# Fitting a Helical Minibinder to a Virion Structural Protein

A glutamate sat at the heart of this site on a virion structural protein, a negative charge among leucines, a proline and a valine. Across it lay two helices of a 69-residue minibinder.

The target sequence: MAVSATAVAAILAVKATTKEEGRTVAEQIESSISDILIDKISAYRNSDQHRKLVNRLRRDRELDVAEFISRIQLDIALNVLPEVEVLLESHRDQLTEEEFDRLVANLQHFVQRIIAK

The starting binder: DLSDKEKEIIETIKAYDYRIRVFKKVLKLRLEQNKNSSEYFRKEIIKGFSEPIKKLQKELDDYLKKALN

Structure prediction before any mutation:
């Protein structure tokens, strides 16, 4: 399997122990959502639905490695993102439009890094 | 002055708009990250994110039909 929940948890624990004074509200929201993402990604990667997709893609002899990885990343993103968007909405009154744009981009990048590894 | 019910309707519209914008933003980012991917796969990305957007739009429409009666 790719990146384990334990490895992601260790990365986040190092982040927490280096916590800086004066963390912004947006950084606190991102950290909280990242913790939830770790659990949701791990659960979904172990689901029958995801495993069946991976097995089907492995049998496709015309699929190159880059597209194989991209299709796996898409499946995880589509099934995890709905849970994240609800969390983002619950914080909408605490974020400026600029903070929203940065946070969405950062979370998408974070999801892609976890999935690619 | 807006009534409590009118305020609730406005906040619900804002909440759905915010949630829809999350999916639209991620779709844009995913298409850029996959700019060199096949046309077929890029269409799959669009289709995958269009479904939750359409679902949220329908939920808001259904809410408004009930709330404005």
């Amino acid at each position: 399997m790719a990146v384990s929940a334990t490895a992601v948890a260790a990365i986040l624990a190092v982040k927490a122990t280096t916590k800086e004074e004066g963390r912004t509200v947006a950084e606190q929201i991102e950290s909280s959502i990242s913790d939830i993402l770790i659990d949701k990604i791990s659960a979904y990667r172990n689901s029958d639905q995801h495993r069946k997709l991976v097995n089907r893609l492995r049998r496709d002899r015309e699929l190159d490695v880059a597209e194989f990885i991209s299709r796996i990343q898409l499946d995880i993103a589509l099934n995890v993102l709905p849970e994240v968007e609800v969390l983002l909405e619950s914080h909408r009154d605490q974020l400026t439009e600029e903070e929203f744009d940065r946070l969405v981009a950062n979370l998408q990048h974070f999801v892609q890094r976890i999935i690619a590894k | 002055d807006l009534s409590d019910k009118e305020k609730e309707i406005i906040e619900t519209i804002k909440a759905y708009d915010y949630r829809i914008r999350v999916f639209k933003k991620v779709l844009k980012l995913r298409l850029e990250q996959n700019k060199n991917s096949s046309e077929y796969f890029r269409k799959e990305i669009i289709k995958g994110f269009s479904e939750p957007i359409k679902k949220l739009q329908k939920e808001l429409d259904d809410y408004l039909k009930k709330a404005l009666n």

That glutamate was the target's Glu85. Each variant introduced substitutions into the best binder so far, which we will call the baseline, and was compared with it. Every structure was computed, and every binding outcome was inferred from those models, with nothing measured.

## The first helix and the surface around Glu85

We began with arginine 21 to leucine and arginine 30 to glutamate. The binder's Arg21 had formed a salt bridge with the target's Glu97 and touched its Phe100, while Arg30 had rested against target Gln108. This variant's predicted affinity sank far below the baseline. No reliable binding pose emerged. Removing two positive charges and adding a negative one may have suited this largely acidic site poorly.

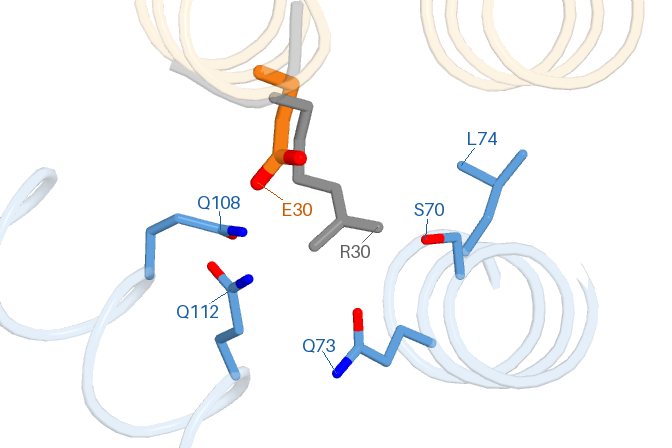
Arginine 30 to glutamate, overlaid on the earlier pose, with the old side chain gray, the new one orange, and target residues including Gln108 and Gln112 blue. In every panel, a dashed line is a polar contact in that particular model; the description keeps to bonds found in a majority of the models.

Next came valine 22 to leucine and proline 52 to histidine. The valine had touched target Glu85, Leu88 and Phe100; the proline had no steady partner. In our computational screen, the pair was predicted to strengthen binding, and both were carried forward. The leucine additionally reached target Val104, while the histidine met Pro82 and hydrogen-bonded to Glu85. Either those contacts or the removal of a proline from a helix could have helped.

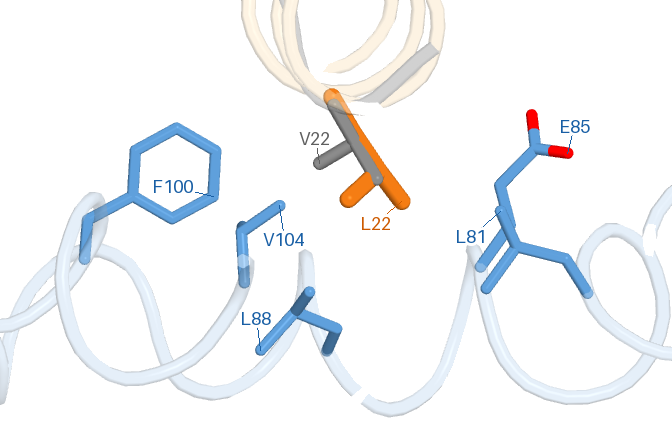
Valine 22 to leucine, beside target Glu85, Leu88, Phe100 and Val104.

Alanine 15 to lysine was paired with arginine 21 to histidine. The alanine had lain against target Glu89, and the arginine had bridged to Glu97. Given these substitutions, the variant was expected to fall far short of the baseline in binding. It could not be placed with confidence. Histidine, shorter and mostly neutral, was plausibly a poor partner for the glutamate.

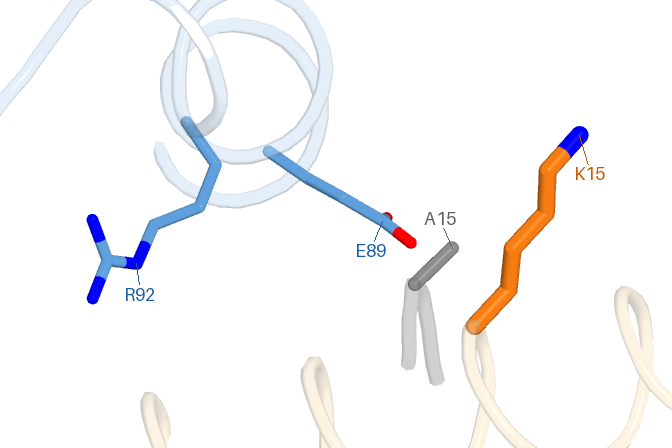
Alanine 15 to lysine, near target Glu89 and Arg92.

Under evaluation next were arginine 21 to lysine and phenylalanine 23 to lysine, replacing the partner of target Glu97 and a ring that covered its Leu81, Pro82 and Glu85. The result was modelled as a far looser binder than the baseline, with no dependable pose. Putting a charge against the nonpolar leucine and proline may have been costly, although the arginine's loss could also have mattered.

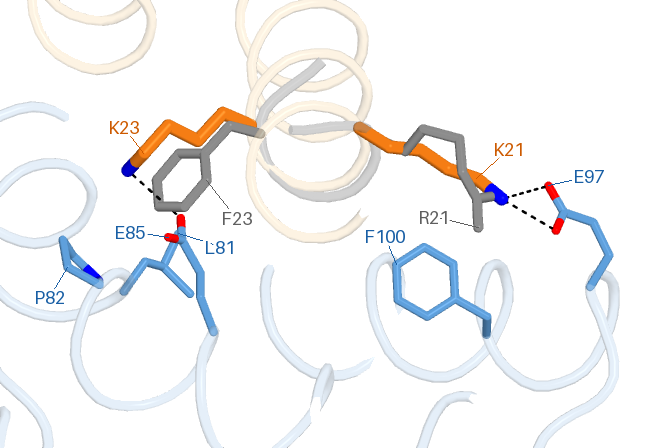
Phenylalanine 23 to lysine and arginine 21 to lysine, with target Leu81, Pro82, Glu85, Glu97 and Phe100.

Valine 26 to phenylalanine came alone. The valine had touched only target Leu81. For this variant, the predicted strength of binding grew, and it became the baseline. The new residue kept Leu81, added target Val84, Glu85, Val104 and Gln108, and made a backbone hydrogen bond with that glutamine. The ring probably filled space between target helices that valine had left open.

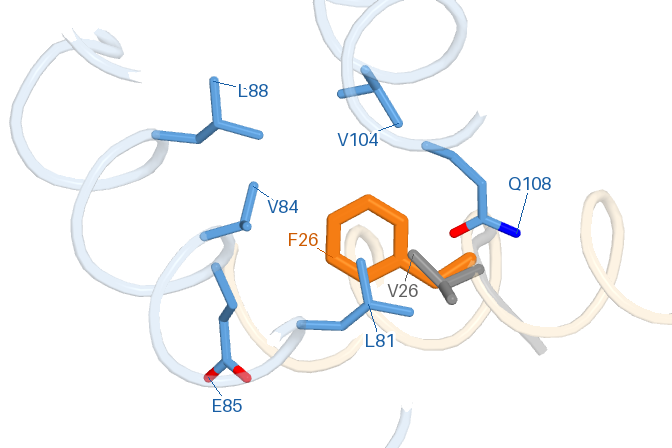
Valine 26 to phenylalanine, among target Leu81, Val84, Glu85, Val104 and Gln108.

The following variant combined arginine 19 to methionine with phenylalanine 26 to leucine. The arginine had bridged to target Glu85 and touched Glu89; the ring had spanned the space from Leu81 to Gln108. With both replaced, computed binding was greatly diminished, and the pose became uncertain. The lost charge pair, the smaller side chain, or both could have been responsible.

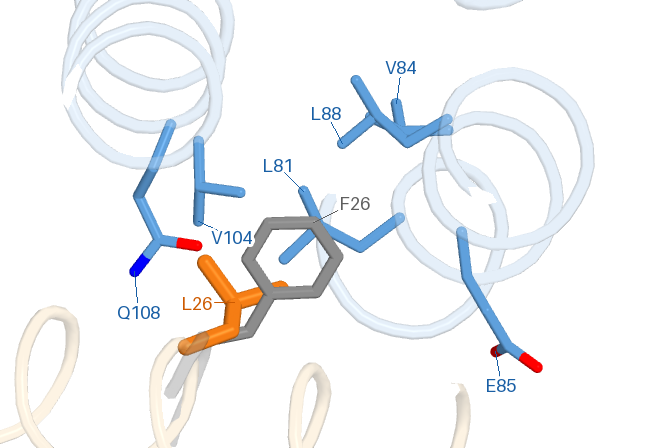
Phenylalanine 26 to leucine, overlaid on the earlier pose, with target Leu81, Val84, Val104 and Gln108.

## The flanking arginines and the leucine patch

Glutamate 11 to tyrosine arrived with phenylalanine 49 to tyrosine. The glutamate had paired with target Arg92, and the phenylalanine had leaned on Leu78 and Leu81. This variant's predicted affinity dropped below the baseline. Binder Tyr11 lay against Arg92 without a salt bridge, and binder Tyr49 touched target Leu74 and Leu78, leaving Leu81. A hydroxyl may have been unwelcome among those leucines.

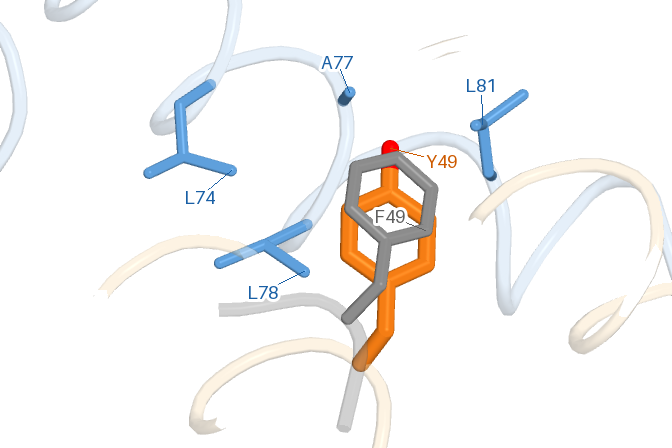
Phenylalanine 49 to tyrosine, beside target Leu74, Ala77, Leu78 and Leu81.

Then came leucine 22 to valine and tyrosine 40 to lysine. The leucine had contacted target Glu85, Leu88, Phe100 and Val104; the tyrosine had rested on Arg71 and hydrogen-bonded to it. The screen predicted stronger binding, and this became the baseline. The restored valine gave up Val104, and the lysine put a positive charge near positive Arg71. Binder Tyr18, Arg21 and Lys25 gained contacts, but those at the substituted positions did not explain the improvement.

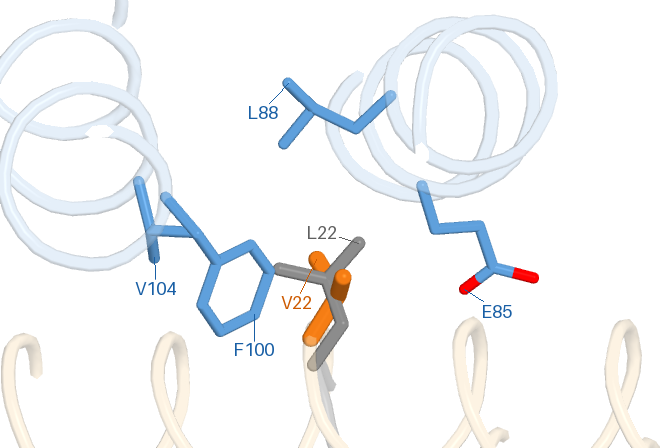
Leucine 22 to valine, with target Glu85, Leu88, Phe100 and Val104.

Glutamate 11 to tryptophan and glycine 48 to leucine replaced the partner of target Arg92 and a residue that only grazed target Leu78. Given this pair, the variant was expected to bind far less well than the baseline. No convincing arrangement was found. Perhaps there was too little room for the added bulk at one position or both.

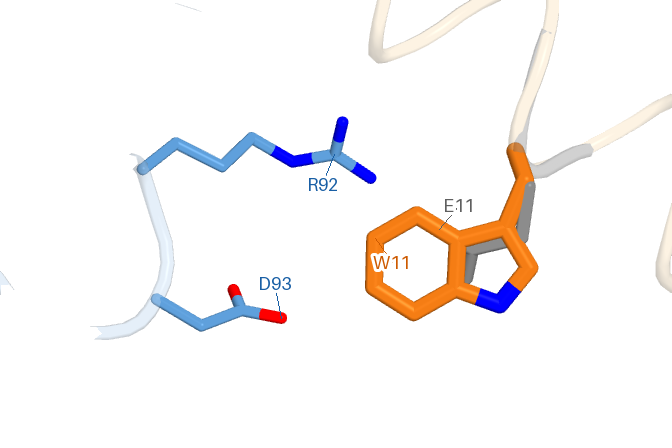
Glutamate 11 to tryptophan, overlaid on the earlier pose, near target Arg92 and Asp93.

We turned to phenylalanine 23 to alanine and glutamate 44 to leucine. The ring had covered target Leu81 and Pro82, and the glutamate had bridged to Arg71. The resulting binder was predicted to be tighter than the baseline, and both substitutions were kept. The alanine just brushed Leu81 and Glu85, the leucine lay along Arg71, and binder His52 now reached Leu81. Removing the ring may have let the helices settle differently, though neither substitution was tested alone.

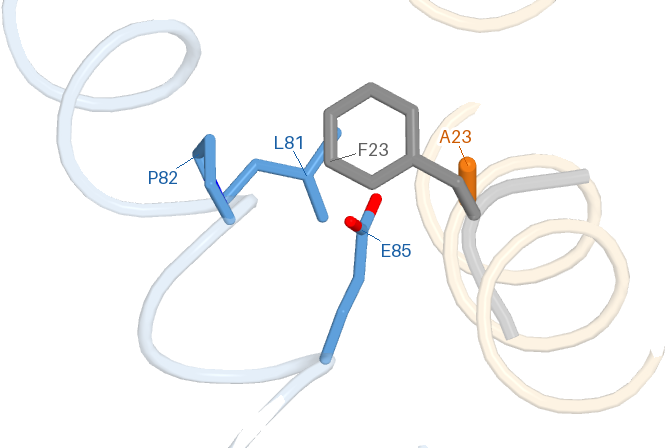
Phenylalanine 23 to alanine, facing target Leu81, Pro82 and Glu85.

## The second helix and its neighbours

Glutamine 33 to asparagine accompanied isoleucine 45 to tryptophan. The glutamine had hydrogen-bonded to target Gln108 and His109, and the isoleucine had touched Leu74. For this variant, the computed strength of binding shrank sharply. The binder took a different pose, with the asparagine lacking a steady partner and the tryptophan against target Leu81, Glu85, Leu107 and Gln108. The large ring may not have fitted where isoleucine had sat.

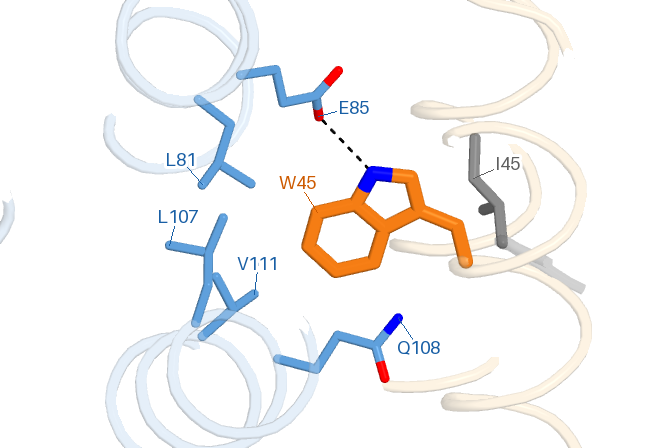
Isoleucine 45 to tryptophan, with the old binder overlaid on the variant's pose, near target Leu81, Glu85, Leu107 and Gln108.

Histidine 52 to arginine changed a residue that touched target Leu81, Pro82 and Glu85 and hydrogen-bonded to the last. Predicted binding was roughly preserved, and the baseline kept its histidine. The arginine still met Leu81 and Pro82 and formed a salt bridge with Glu85, apparently exchanging one polar interaction for a comparable one.

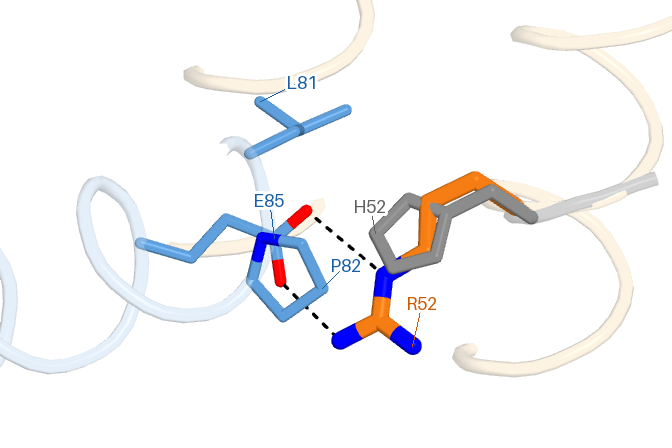
Histidine 52 to arginine, beside target Leu81, Pro82 and Glu85.

Aspartate 4 to glutamate and glutamine 57 to arginine involved residues with no lasting target contact. This variant's predicted affinity stayed about level with the baseline, and neither was retained. The new side chains found no partner either, which probably explained the indifference.

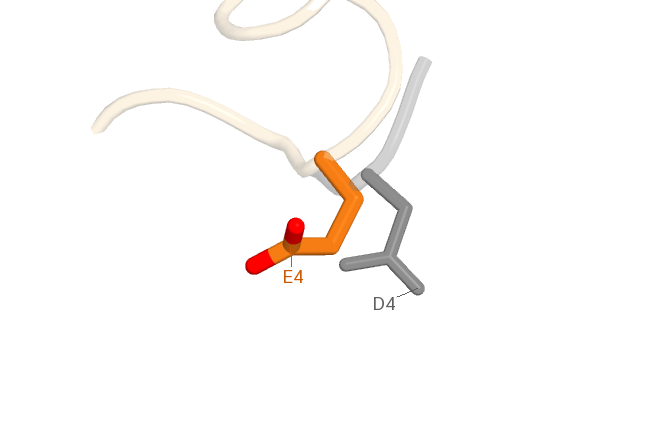
Aspartate 4 to glutamate, with no target residue near enough to draw.

Alanine 23 to leucine came with phenylalanine 41 to leucine. The alanine had skimmed target Leu81 and Glu85, while the ring had covered Ser70, Arg71 and Leu74. In the screen, these substitutions were predicted to weaken binding greatly. Binder Leu23 met target Pro82 and Glu85, but Leu41 kept only Ser70, and binder Gln33 lost its hydrogen bonds. Lost aromatic coverage, renewed bulk at position 23, or both may have been to blame.

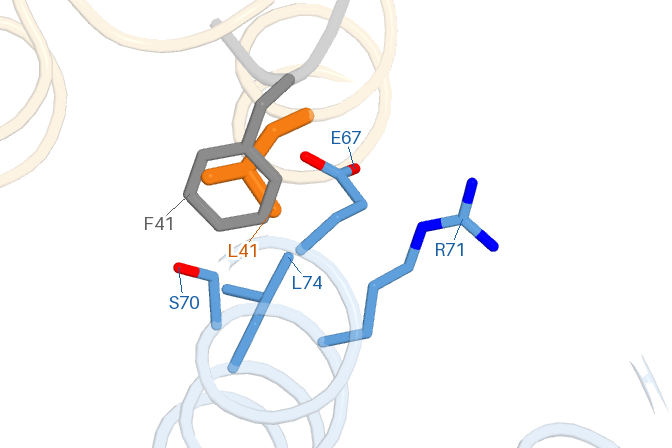
Phenylalanine 41 to leucine, with target Glu67, Ser70, Arg71 and Leu74.

## The rim and centre of the first helix

Alanine 15 to arginine enlarged a residue that rested against target Glu89. Given this substitution, the variant was expected to roughly equal the baseline in binding, and the alanine stayed. The arginine touched Glu89 without forming a salt bridge, suggesting that a nearby opposite charge was not enough to help.

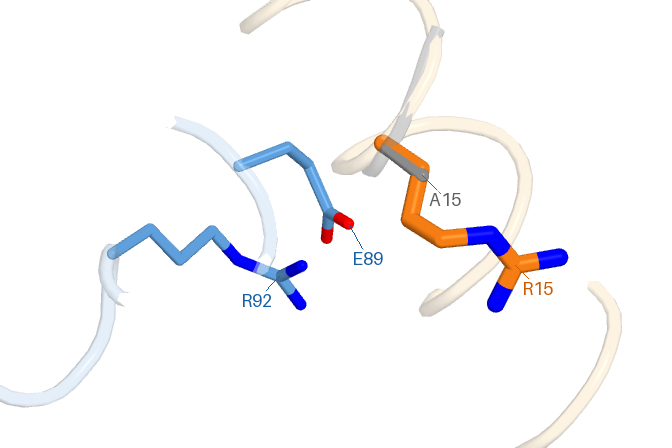
Alanine 15 to arginine, near target Glu89 and Arg92.

Next to be evaluated were alanine 15 to lysine and leucine 44 to glutamate, at positions touching target Glu89 and Arg71, respectively. The resulting binder was modelled as about as tight as the baseline, which stood. The lysine contacted Glu89, and the glutamate restored the bridge to Arg71. That arginine seemed to accept either a nonpolar or an acidic partner. In hindsight, the earlier loss with lysine 15 probably owed more to histidine 21.

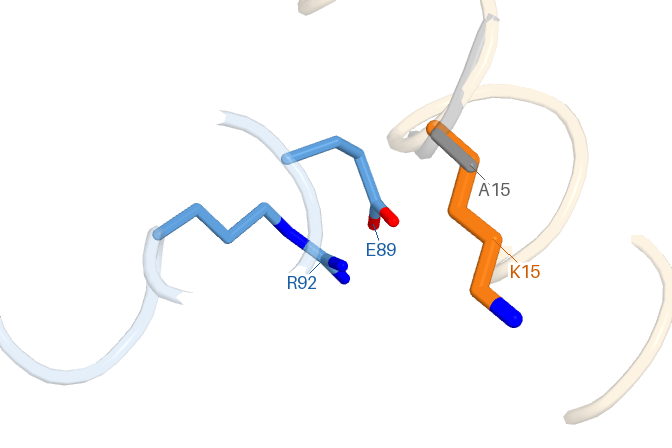
Alanine 15 to lysine, alongside target Glu89 and Arg92.

Alanine 23 to histidine was combined with phenylalanine 26 to asparagine. The alanine had lightly touched target Leu81 and Glu85; the ring had nestled among Leu81, Val84, Val104 and Gln108. The predicted strength of binding shrank steeply, and no trustworthy pose remained. A small polar amide was probably a poor substitute in that mostly nonpolar space, though the histidine might also have crowded its neighbours.

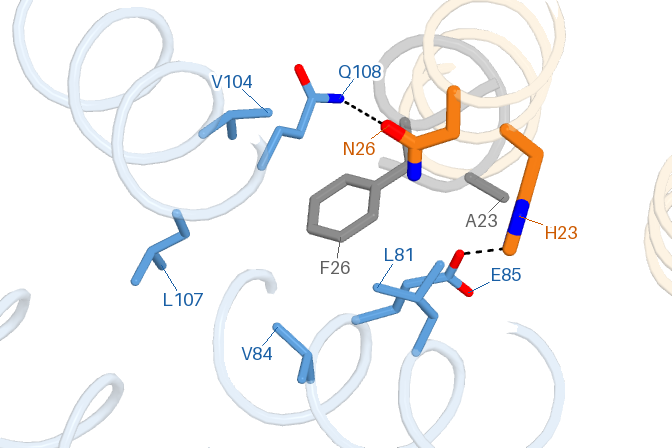
Phenylalanine 26 to asparagine and alanine 23 to histidine, with target Leu81, Val84, Glu85, Val104 and Gln108.

Glutamate 11 to tyrosine, this time alone, replaced the salt-bridge partner of target Arg92. Computed binding was essentially preserved, and the baseline was unchanged. The tyrosine lay against Arg92 and hydrogen-bonded to target Glu89, plausibly compensating for the bridge. This cast suspicion on position 49 in the earlier double-tyrosine variant, although the baseline had differed then.

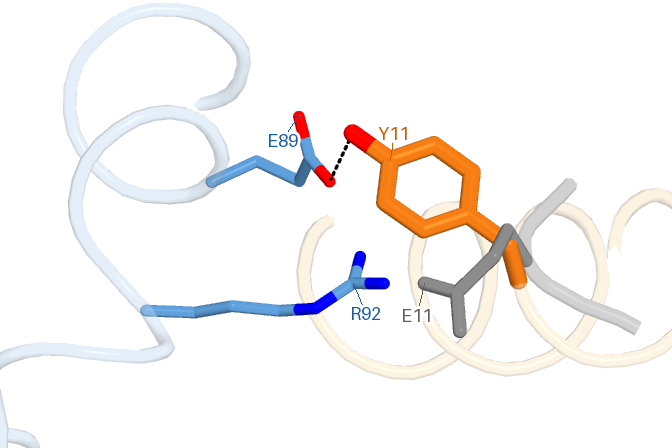
Glutamate 11 to tyrosine, beside target Glu89 and Arg92.

Lysine 25 to glutamine altered a side chain that lay across target Phe100 and Val104 and bridged to Asp101. This variant's predicted affinity remained close to the baseline, so the lysine stayed. The glutamine kept only the Val104 contact, suggesting that the salt bridge had contributed little overall.

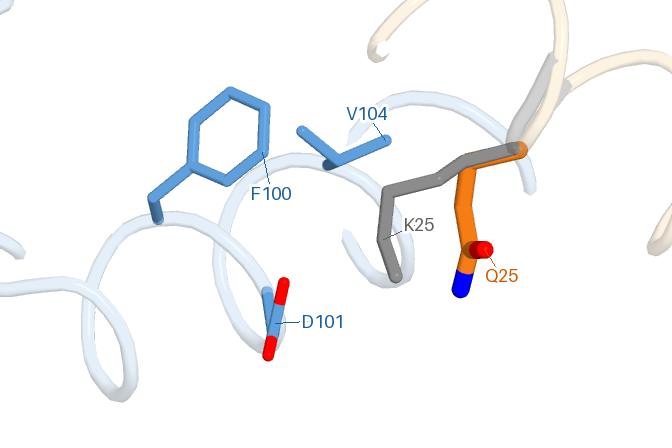
Lysine 25 to glutamine, with target Phe100, Asp101 and Val104.

## The whole interface

The best design overall was the baseline established by phenylalanine 23 to alanine and glutamate 44 to leucine. It also carried valine 26 to phenylalanine, tyrosine 40 to lysine and proline 52 to histidine. It was predicted to bind far better than the start, with a confidently modelled interface.

Its sequence: DLSDKEKEIIETIKAYDYRIRVAKKFLKLRLEQNKNSSEKFRKLIIKGFSEHIKKLQKELDDYLKKALN

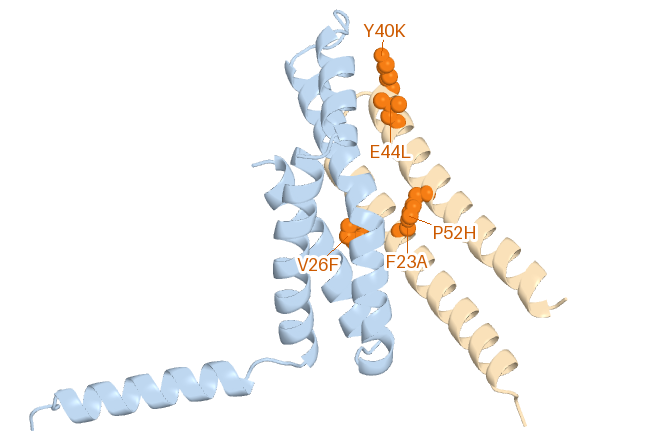
The whole final complex, with the target pale blue, the binder pale orange, and side chains that differ from the start as orange spheres.

So what did this target want? At the centre, the predictions favored phenylalanine at binder position 26, among target Leu81, Val84 and Val104, the only gain traced to a single substitution. They also favored designs with a small residue at 23 and a hydrogen-bond donor, histidine or arginine, at 52 facing target Glu85.

The favored designs kept binder Arg19 and Arg21 opposite target Glu85 and Glu97, and binder Phe41, Ile45 and Phe49 along the target's leucine patch, although the evidence for each came from paired substitutions. Binder positions 11, 15, 25 and 44 were more forgiving of the alternatives seen in the level variants.

With the same caution about pairs, the predictions argued against stripping away those arginines, shrinking the rings at 26 or 41, putting charge at 23 or a hydroxyl at 49, and adding bulk at 45 or 48. They favored a closely fitted nonpolar core with polar partners for the target's glutamates.